The target, the bacterial co-chaperone GrpE from Pseudomonadota: MSANPDPTYHRPDRPDTADAPFSPEEAEAAAAADAALQDELSLEVERLQAQNTELAEQYLRVKAEMENLRRRTDEEVSKVRKFAVEGFAESLLPVLDSLEAGLAIQEATAQQIRDGAEATLKQLQSALARHKVQPIAPAAGSRFDPHQHQAIGVVAAPGQEPNSVVAVLQKGYLIAERVLRPAMVTVTAPK

The starting design, a 64-residue minibinder: MTFEEFRRDPENREFLREFIRAAARGDDERLADMYIYLRGFGTEDEAVELLRDLFYYADRLLSR

Computed backbone of the complex, before any changes:
């Protein structure tokens, strides 16, 4: 409720100037000015409150839209990740079929078993390559690369440069450009 | 790698175009292949973040 001062309410001890401090006309004018100012402030408060409410509603709408987009996008990411696993698993099924078919052969010679294993290995290598998985198998004499190789022993190899690969004991693998595991190698001494 | 770094590299322009097309048609198999490609840029978490940003980007371009 706006303050509308009583025209007769006076501050004490104000000496009169050329104008009487609170003649009836001056007291009415002061009260009217105070009332007008209070009305102006009240309208401005209402305007600011209405604007605040409108901005809050806009904020809530934008926030709800962002939350819906985030949820939808997270669902799509999750689905894509599941499909990636499914596709890789499906590419392995023919390899499993080849292994099972080979093991079902009753009287295979050692050479036939070896030939079948080699063919199946090629199938597996092809399935891995389709999914961007490639081997790390540096040639003997290659420079040791700590990003892709792990040295597990130092071996003398006369005629090779220092810090070079002598043998690959276990192949490493990349997926695209990321190392899944390094190649385990023996190397020549650093000096 | 951030999405902004990925987007600014002109060598990724064709990837971006194909991603938007695959997203628009809901081609989950193609999108999964593209995710496998992204796995080569860093950790799995980094690839997932880039994939999320690519979906945000596609949603902005496909909404009208």
């Amino acid at each position: 409720m706006s303050a509308n001062p009583d025209p007769t309410y006076h501050r004490p001890d104000r000496p009169d100037t050329a104008d009487a401090p609170f003649s009836p006309e001056e007291a009415e004018a002061a009260a009217a000015a105070d009332a007008a100012l209070q009305d102006e402030l009240s309208l401005e408060v209402e305007r600011l409150q209405a604007q605040n409410t409108e901005l809050a509603e806009q904020y809530l709408r934008v926030k709800a839209e962002m939350e819906n987009l985030r949820r939808r996008t997270d669902e799509e990411v999750s689905k894509v990740r599941k499909f990636a696993v499914e596709g890789f698993a499906e590419s392995l099924l023919p390899v499993l079929d080849s292994l099972e078919a080979g093991l079902a052969i009753q009287e295979a010679t050692a050479q036939q078993i070896r030939d079948g294993a080699e063919a199946t290995l090629k199938q597996l290598q092809s399935a891995l390559a389709r999914h961007k998985v490639q081997p790390i198998a540096p040639a003997a004499g290659s420079r040791f690369d700590p990003h892709q190789h792990q040295a597990i022993g130092v071996v003398a190899a006369p005629g090779q440069e220092p810090n070079s690969v002598v043998a690959v004991l276990q192949k490493g693998y990349l997926i695209a450009e990321r190392v899944l595991r390094p190649a385990m190698v023996t190397v020549t001494a650093p000096k | 790698m951030t999405f902004e770094e990925f987007r600014r590299d002109p060598e990724n322009r064709e990837f971006l175009r194909e991603f938007i097309r695959a997203a628009a048609r809901g081609d989950d198999e193609r999108l999964a292949d593209m995710y496998i490609y992204l796995r080569g840029f860093g950790t799995e978490d980094e690839a997932v973040e880039l994939l999320r940003d690519l979906f945000y980007y596609a949603d902005r371009l496909l909404s009208r």

The site is mostly a helical stretch of GrpE from Leu69 to Ala84, where Val77, Val80 and Phe83 lie among charged side chains. Target residues His131, Lys132, Ile175, Ala176 and Arg178 complete it, and the binder faces it with helices 3 and 4. All structures and outcomes here are computed rather than measured, with each shift in binding reflecting how a structure prediction model rates that variant's interface.

## Design 1: Ser63→Arg

Ser63→Arg, near the end of binder helix 4, is predicted to leave binding about the same. Neither side chain makes steady contact with GrpE, so the added charge has no evident partner. Binder Ile36 picks up target Ile175, but the starting sequence remains the working design.

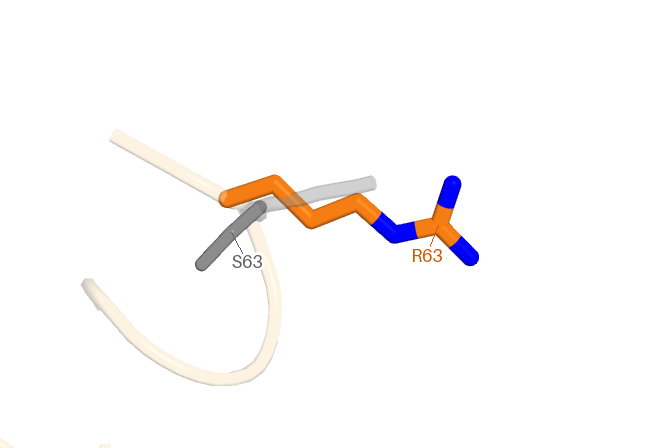
Ser63→Arg, with the old side chain gray and the new one orange; target residues, blue in close-ups, are too distant to appear here. In every panel, a dashed line is a polar contact in that particular model; some don't hold up in repeat predictions, and the text doesn't count them.

## Design 2: Leu31→Phe and Ala32→Glu

Together, Leu31→Phe and Ala32→Glu in helix 3 are predicted to diminish binding. The original leucine rests on target Val80, and the alanine on Phe83 and Ala84. Extra bulk or charge may suit this nonpolar patch poorly, but the variant cannot be placed reliably, and neither change can be blamed alone.

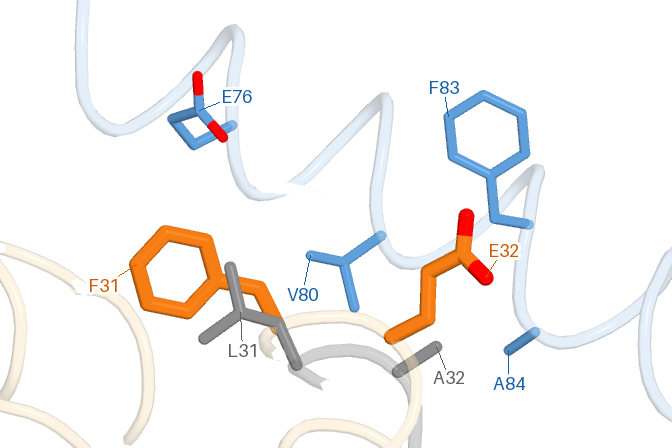
Leu31→Phe and Ala32→Glu with target Glu76, Val80, Phe83 and Ala84.

## Design 3: Tyr37→Ser

Tyr37→Ser in helix 3 is predicted to boost binding, and it enters the working design. The tyrosine only grazes target Ala176, while serine lightly brushes both Ala176 and Lys132. Binder Asp33 gains a salt bridge to that lysine, so removing the ring may let the two charges meet.

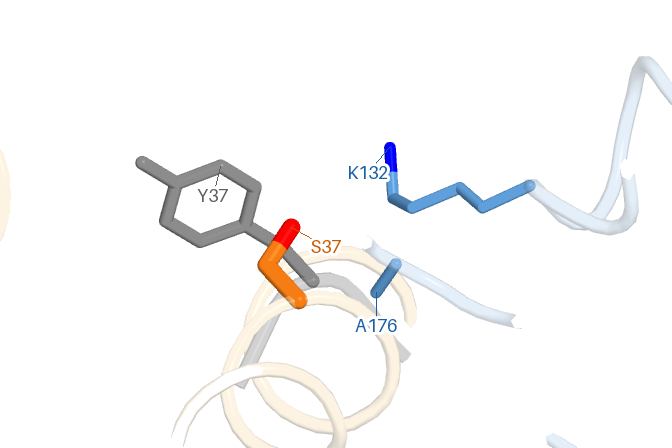
Tyr37→Ser beside target Lys132 and Ala176.

## Design 4: Arg39→Leu

Also in helix 3, Arg39→Leu is predicted to boost binding greatly. The arginine holds a positive charge close to target Arg178; with leucine, there is a backbone hydrogen bond to that residue instead. Relief of repulsion is the likely explanation. Binder Arg52 also settles against target Thr73. The working design now carries Ser37 and Leu39.

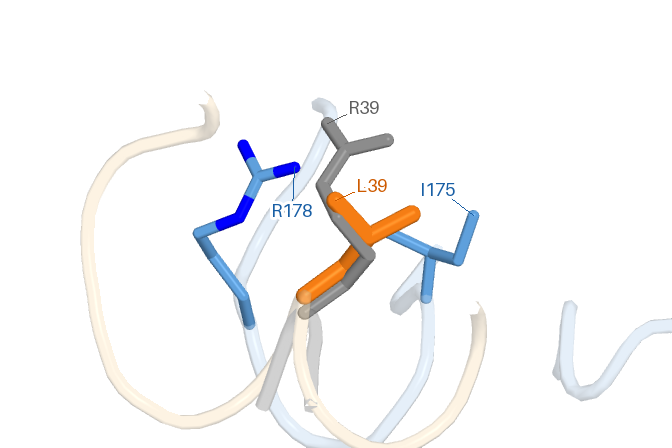
Arg39→Leu near target Ile175 and Arg178.

## Design 5: Glu29→Met and Tyr56→Met

Predicted binding hardly moves with Glu29→Met in helix 3 and Tyr56→Met in helix 4, and neither is kept. Position 29 goes from no steady contact to a glancing one with target Arg130. Met56 covers target Leu69 and Thr73 as the tyrosine does, apparently trading one packing surface for another.

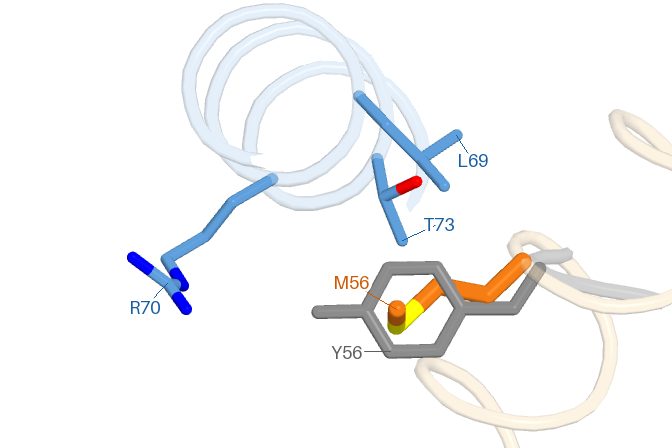
Tyr56→Met with target Leu69, Arg70 and Thr73.

## Design 6: Arg52→Met

Arg52→Met in helix 4 makes little difference to predicted binding. Arginine leans on target Thr73 and forms a salt bridge with Asp74, whereas methionine lies across Thr73, Asp74 and Val77. The added packing may offset the lost charge pair. The working design keeps arginine.

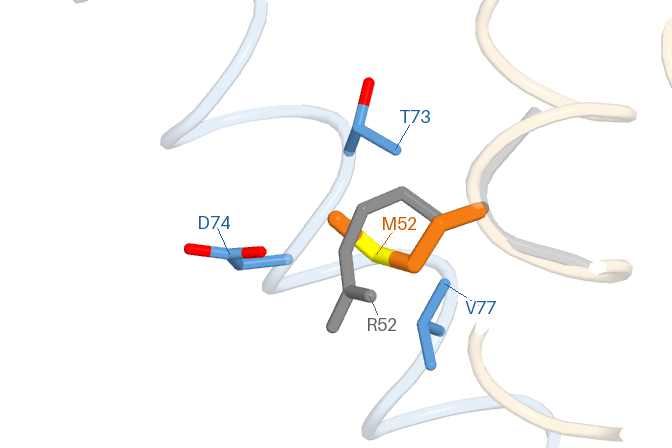
Arg52→Met against target Thr73, Asp74 and Val77.

## Design 7: Ala32→Leu

Ala32→Leu in helix 3 is predicted to diminish binding sharply. Leucine still meets target Phe83 and Ala84, but binder Leu31 loses target Val80, and binder Asp28 no longer packs against Lys79. Farther along, binder Ser37 gains a hydrogen bond to target Lys132, and Leu39 reaches Ile175. The larger side chain seems to wedge the helix out of its close fit.

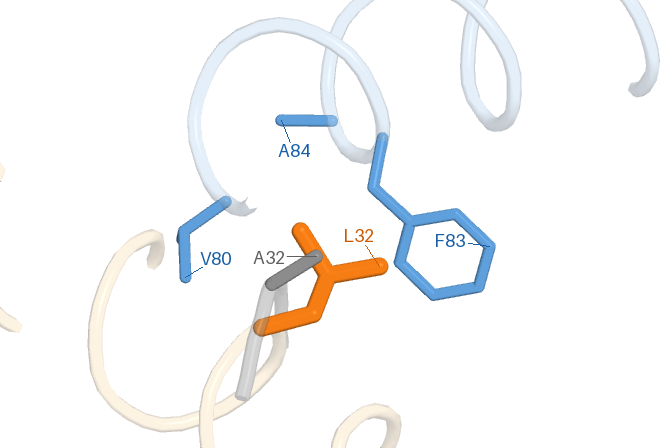
Ala32→Leu facing target Val80, Phe83 and Ala84.

## Design 8: Tyr35→Glu

One turn along helix 3, Tyr35→Glu is predicted to diminish binding severely. The tyrosine ring lies against target Val80 and Arg81. Glutamate could in principle pair with the arginine, but it gives up a broad packing surface. That reading is tentative, because the model finds no dependable arrangement for this complex.

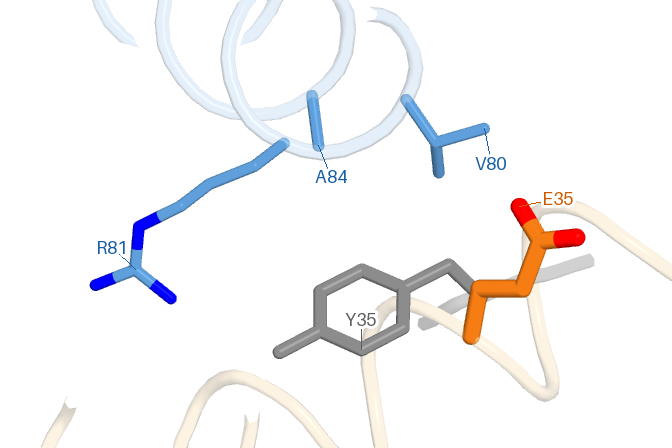
Tyr35→Glu with target Val80, Arg81 and Ala84.

## Design 9: Phe55→Met

The helix 4 change Phe55→Met is predicted to diminish binding. Phenylalanine spans target Thr73, Glu76, Val77 and Val80. Methionine holds on to all but Thr73, which binder Arg52 also loses. A slim, flexible chain probably covers this surface less well than a rigid ring.

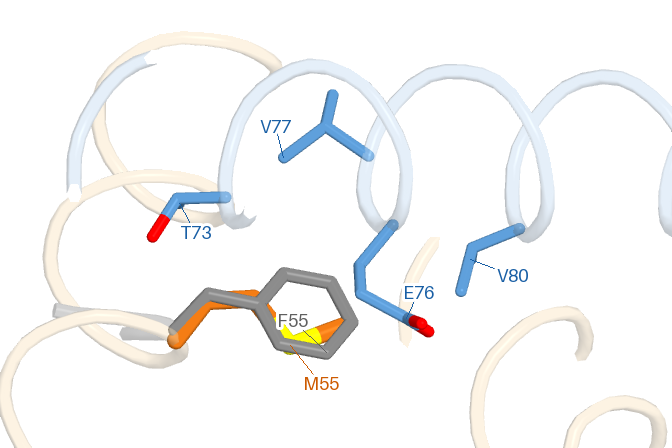
Phe55→Met over target Thr73, Glu76, Val77 and Val80.

## Design 10: Tyr56→Phe

With Tyr56→Phe in helix 4, predicted binding stays level, and the change is not carried forward. The ring keeps target Leu69 and exchanges Thr73 for Met66. Binder Asp59 replaces Asp28 as the like charge near target Glu76. The tyrosine hydroxyl appears dispensable.

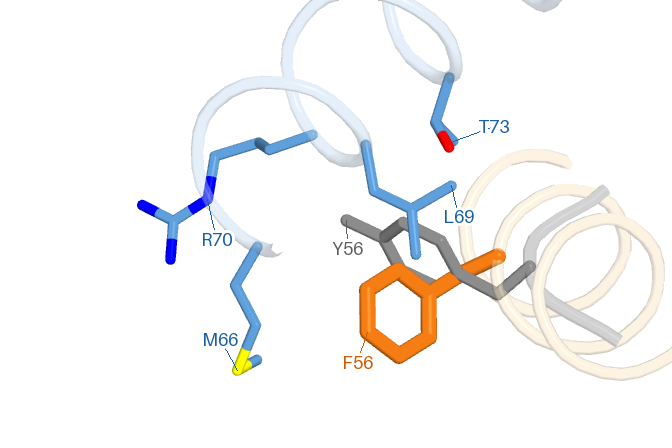
Tyr56→Phe among target Met66, Leu69, Arg70 and Thr73.

## Design 11: Val48→Trp

Val48→Trp, earlier in helix 4, is predicted to diminish binding greatly. Valine sits against target Arg81, and tryptophan keeps that contact while adding Val77. The contacts alone do not explain the loss, though the indole may be too bulky for the space between the helices.

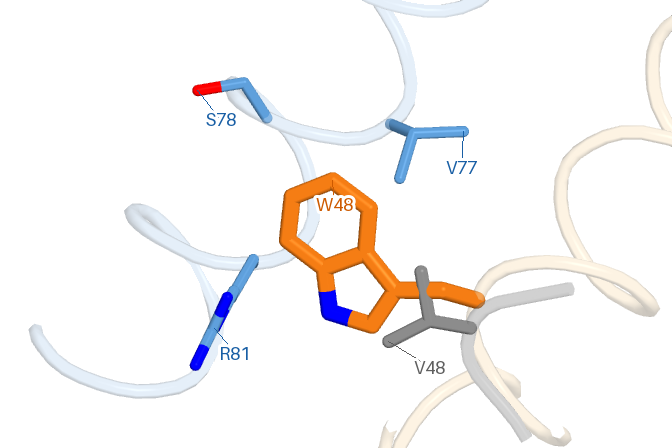
Val48→Trp beside target Val77, Ser78 and Arg81.

## Design 12: Leu31→Ile

In helix 3, Leu31→Ile is predicted to diminish binding. Both isomers touch target Val80, but binder Asp28 loses its packing against target Lys79. Isoleucine branches closer to the backbone, which may disturb the local fit even though the chemistry stays nonpolar.

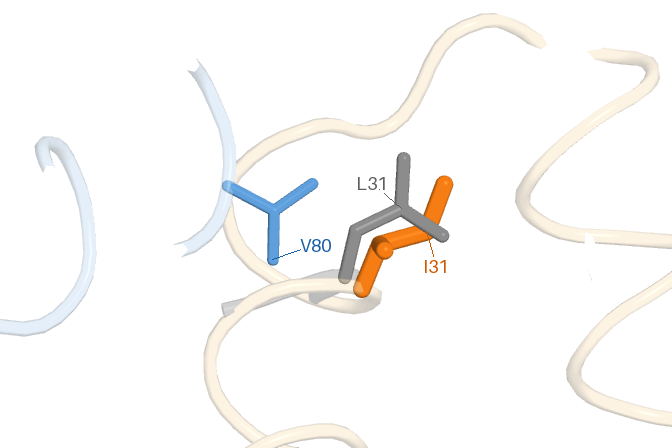
Leu31→Ile next to target Val80.

## Design 13: Arg52→Phe

Arg52→Phe is predicted to leave binding essentially unchanged, so arginine stays. The salt bridge to target Asp74 gives way to a ring lying across Arg70, Thr73, Asp74 and Val77, while binder Tyr56 loses Thr73. As with methionine, packing seems able to stand in for the charge pair.

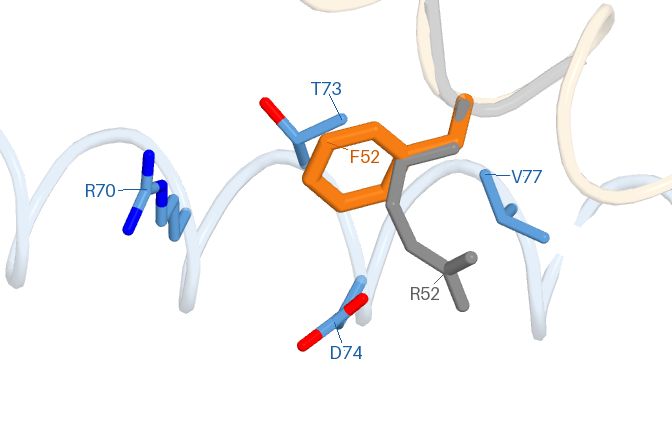
Arg52→Phe with target Arg70, Thr73, Asp74 and Val77.

## Design 14: Gly42→Trp

Gly42→Trp, in the loop between helices 3 and 4, is predicted to diminish binding steeply. The backbone hydrogen bond to target Arg178 survives, binder Gly40 adds another, and binder Phe41 meets target Glu177. However, binder Ile36 and Ser37 lose their packing against target His131 and Lys132, respectively. Replacing the flexible glycine may reshape the loop at the expense of helix 3.

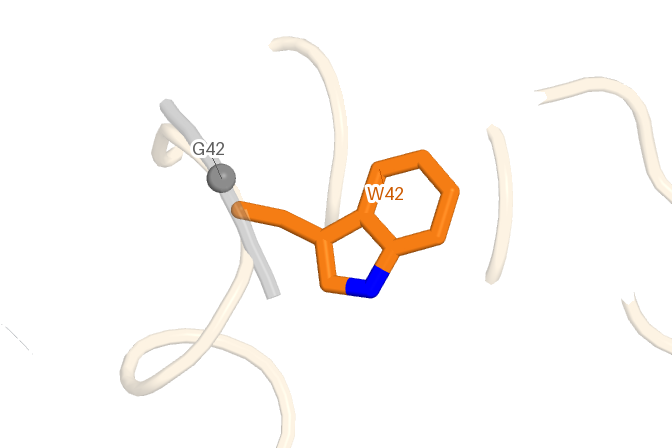
Gly42→Trp, with no target residue near enough to be drawn.

## Design 15: Leu39→Ile and Glu44→His

The combination of Leu39→Ile in helix 3 and Glu44→His in helix 4 is predicted to diminish binding greatly. Isoleucine retains the backbone hydrogen bond to target Arg178 and adds packing against it and Ile175. Histidine only skims Arg178, and the glutamate's salt bridge to target Arg81 is gone. That missing bridge is a plausible cause, but neither change is tested alone.

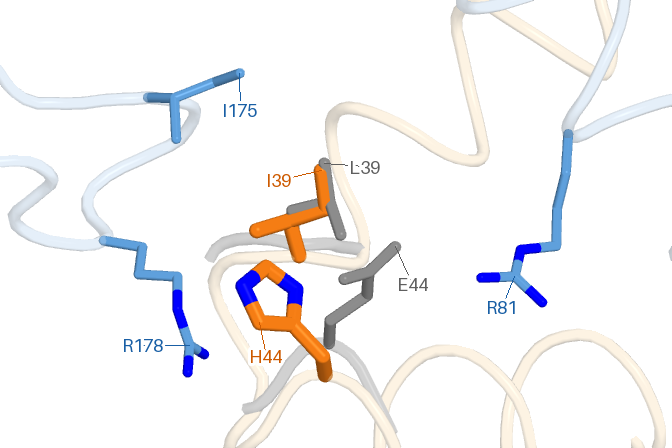
Leu39→Ile and Glu44→His with target Arg81, Ile175 and Arg178.

## Design 16: Asp28→Met and Leu61→Glu

Asp28→Met in helix 3 and Leu61→Glu in helix 4 are jointly predicted to boost binding, and both join the working design. Aspartate touches target Phe83 and forms a salt bridge with Lys79, but sits near the negative Glu76. Methionine removes that like-charge pairing and lies along Lys79, Val80 and Phe83, although binder Ile36 loses target Ala84. Position 61 has no steady target contact in either form. The contacts point toward Met28, but the gain belongs to the pair.

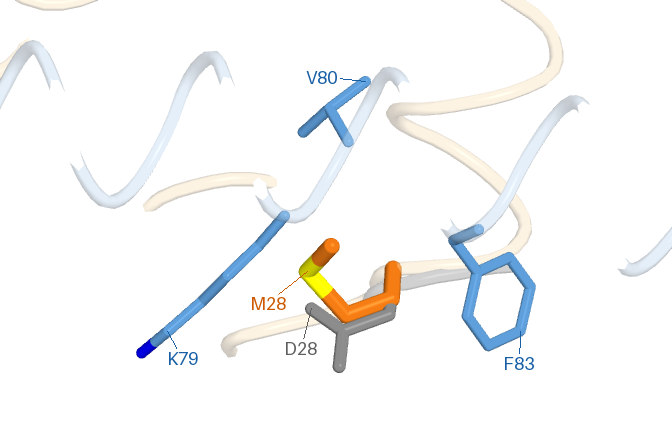
Asp28→Met against target Lys79, Val80 and Phe83.

## Design 17: Leu39→Phe

Predicted binding holds steady with Leu39→Phe in helix 3, and leucine is retained. The backbone hydrogen bond to target Arg178 persists, the ring reaches Ile175, and binder Tyr35 gains a hydrogen bond to target Arg81. This fits the idea that losing the positive charge at position 39 matters more than adding packing.

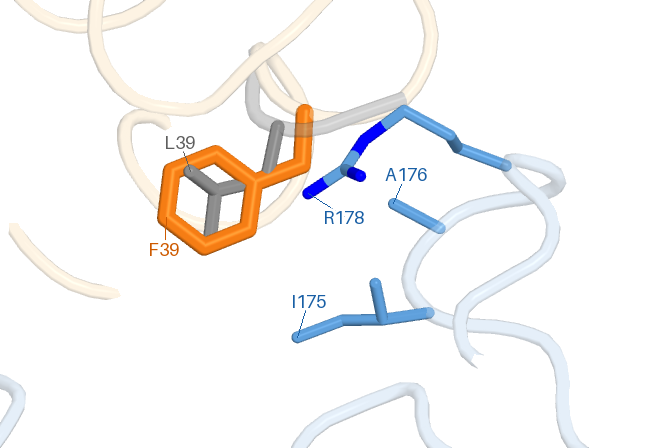
Leu39→Phe near target Ile175, Ala176 and Arg178.

## The best design and what the target favors

The best design of the series: MTFEEFRRDPENREFLREFIRAAARGDMERLADMYISLLGFGTEDEAVELLRDLFYYADRELSR

It carries Asp28→Met, Tyr37→Ser, Arg39→Leu and Leu61→Glu, which together are predicted to boost binding greatly over the start. Its interface is modelled with confidence.

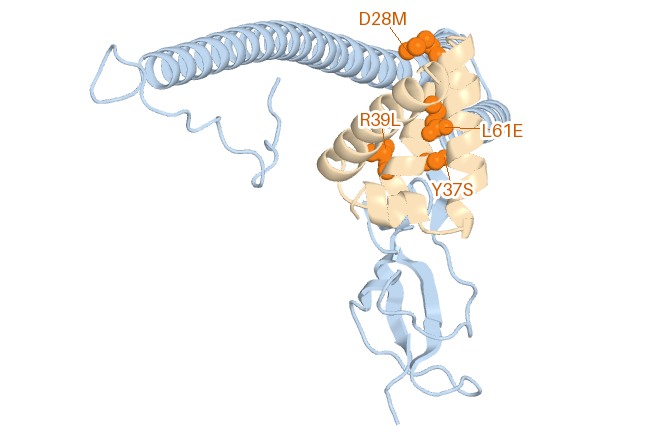
The final complex, with GrpE pale blue, the binder pale orange and side chains that differ from the start as orange spheres.

The predictions favor a closely fitted, largely nonpolar face over target Val77, Val80, Phe83 and Ala84 and alongside Arg81. On the binder, that means leucine at 31, aromatic rings at 35 and 55, and small side chains at 32 and 48. Leu51 belongs to this face too, though it is never varied. Methionine at 28 is favored, at least together with Glu61.

Toward target Lys132 and Arg178, the predictions favor a small serine at binder position 37, uncharged leucine or phenylalanine at 39, and glycine at 42. Binder Asp33, Glu44 and Asp59 pair with target Lys132, Arg81 and Arg72, respectively, though their separate contributions are untested. Binder positions 52 and 56 are more tolerant, accepting methionine or phenylalanine.

The predictions argue against a positive charge beside target Arg178, extra bulk at binder positions 32, 42 and 48, and loss of the rings at 35 and 55. Added contacts alone are a poor guide to predicted binding here, where shape and charge appear to matter more.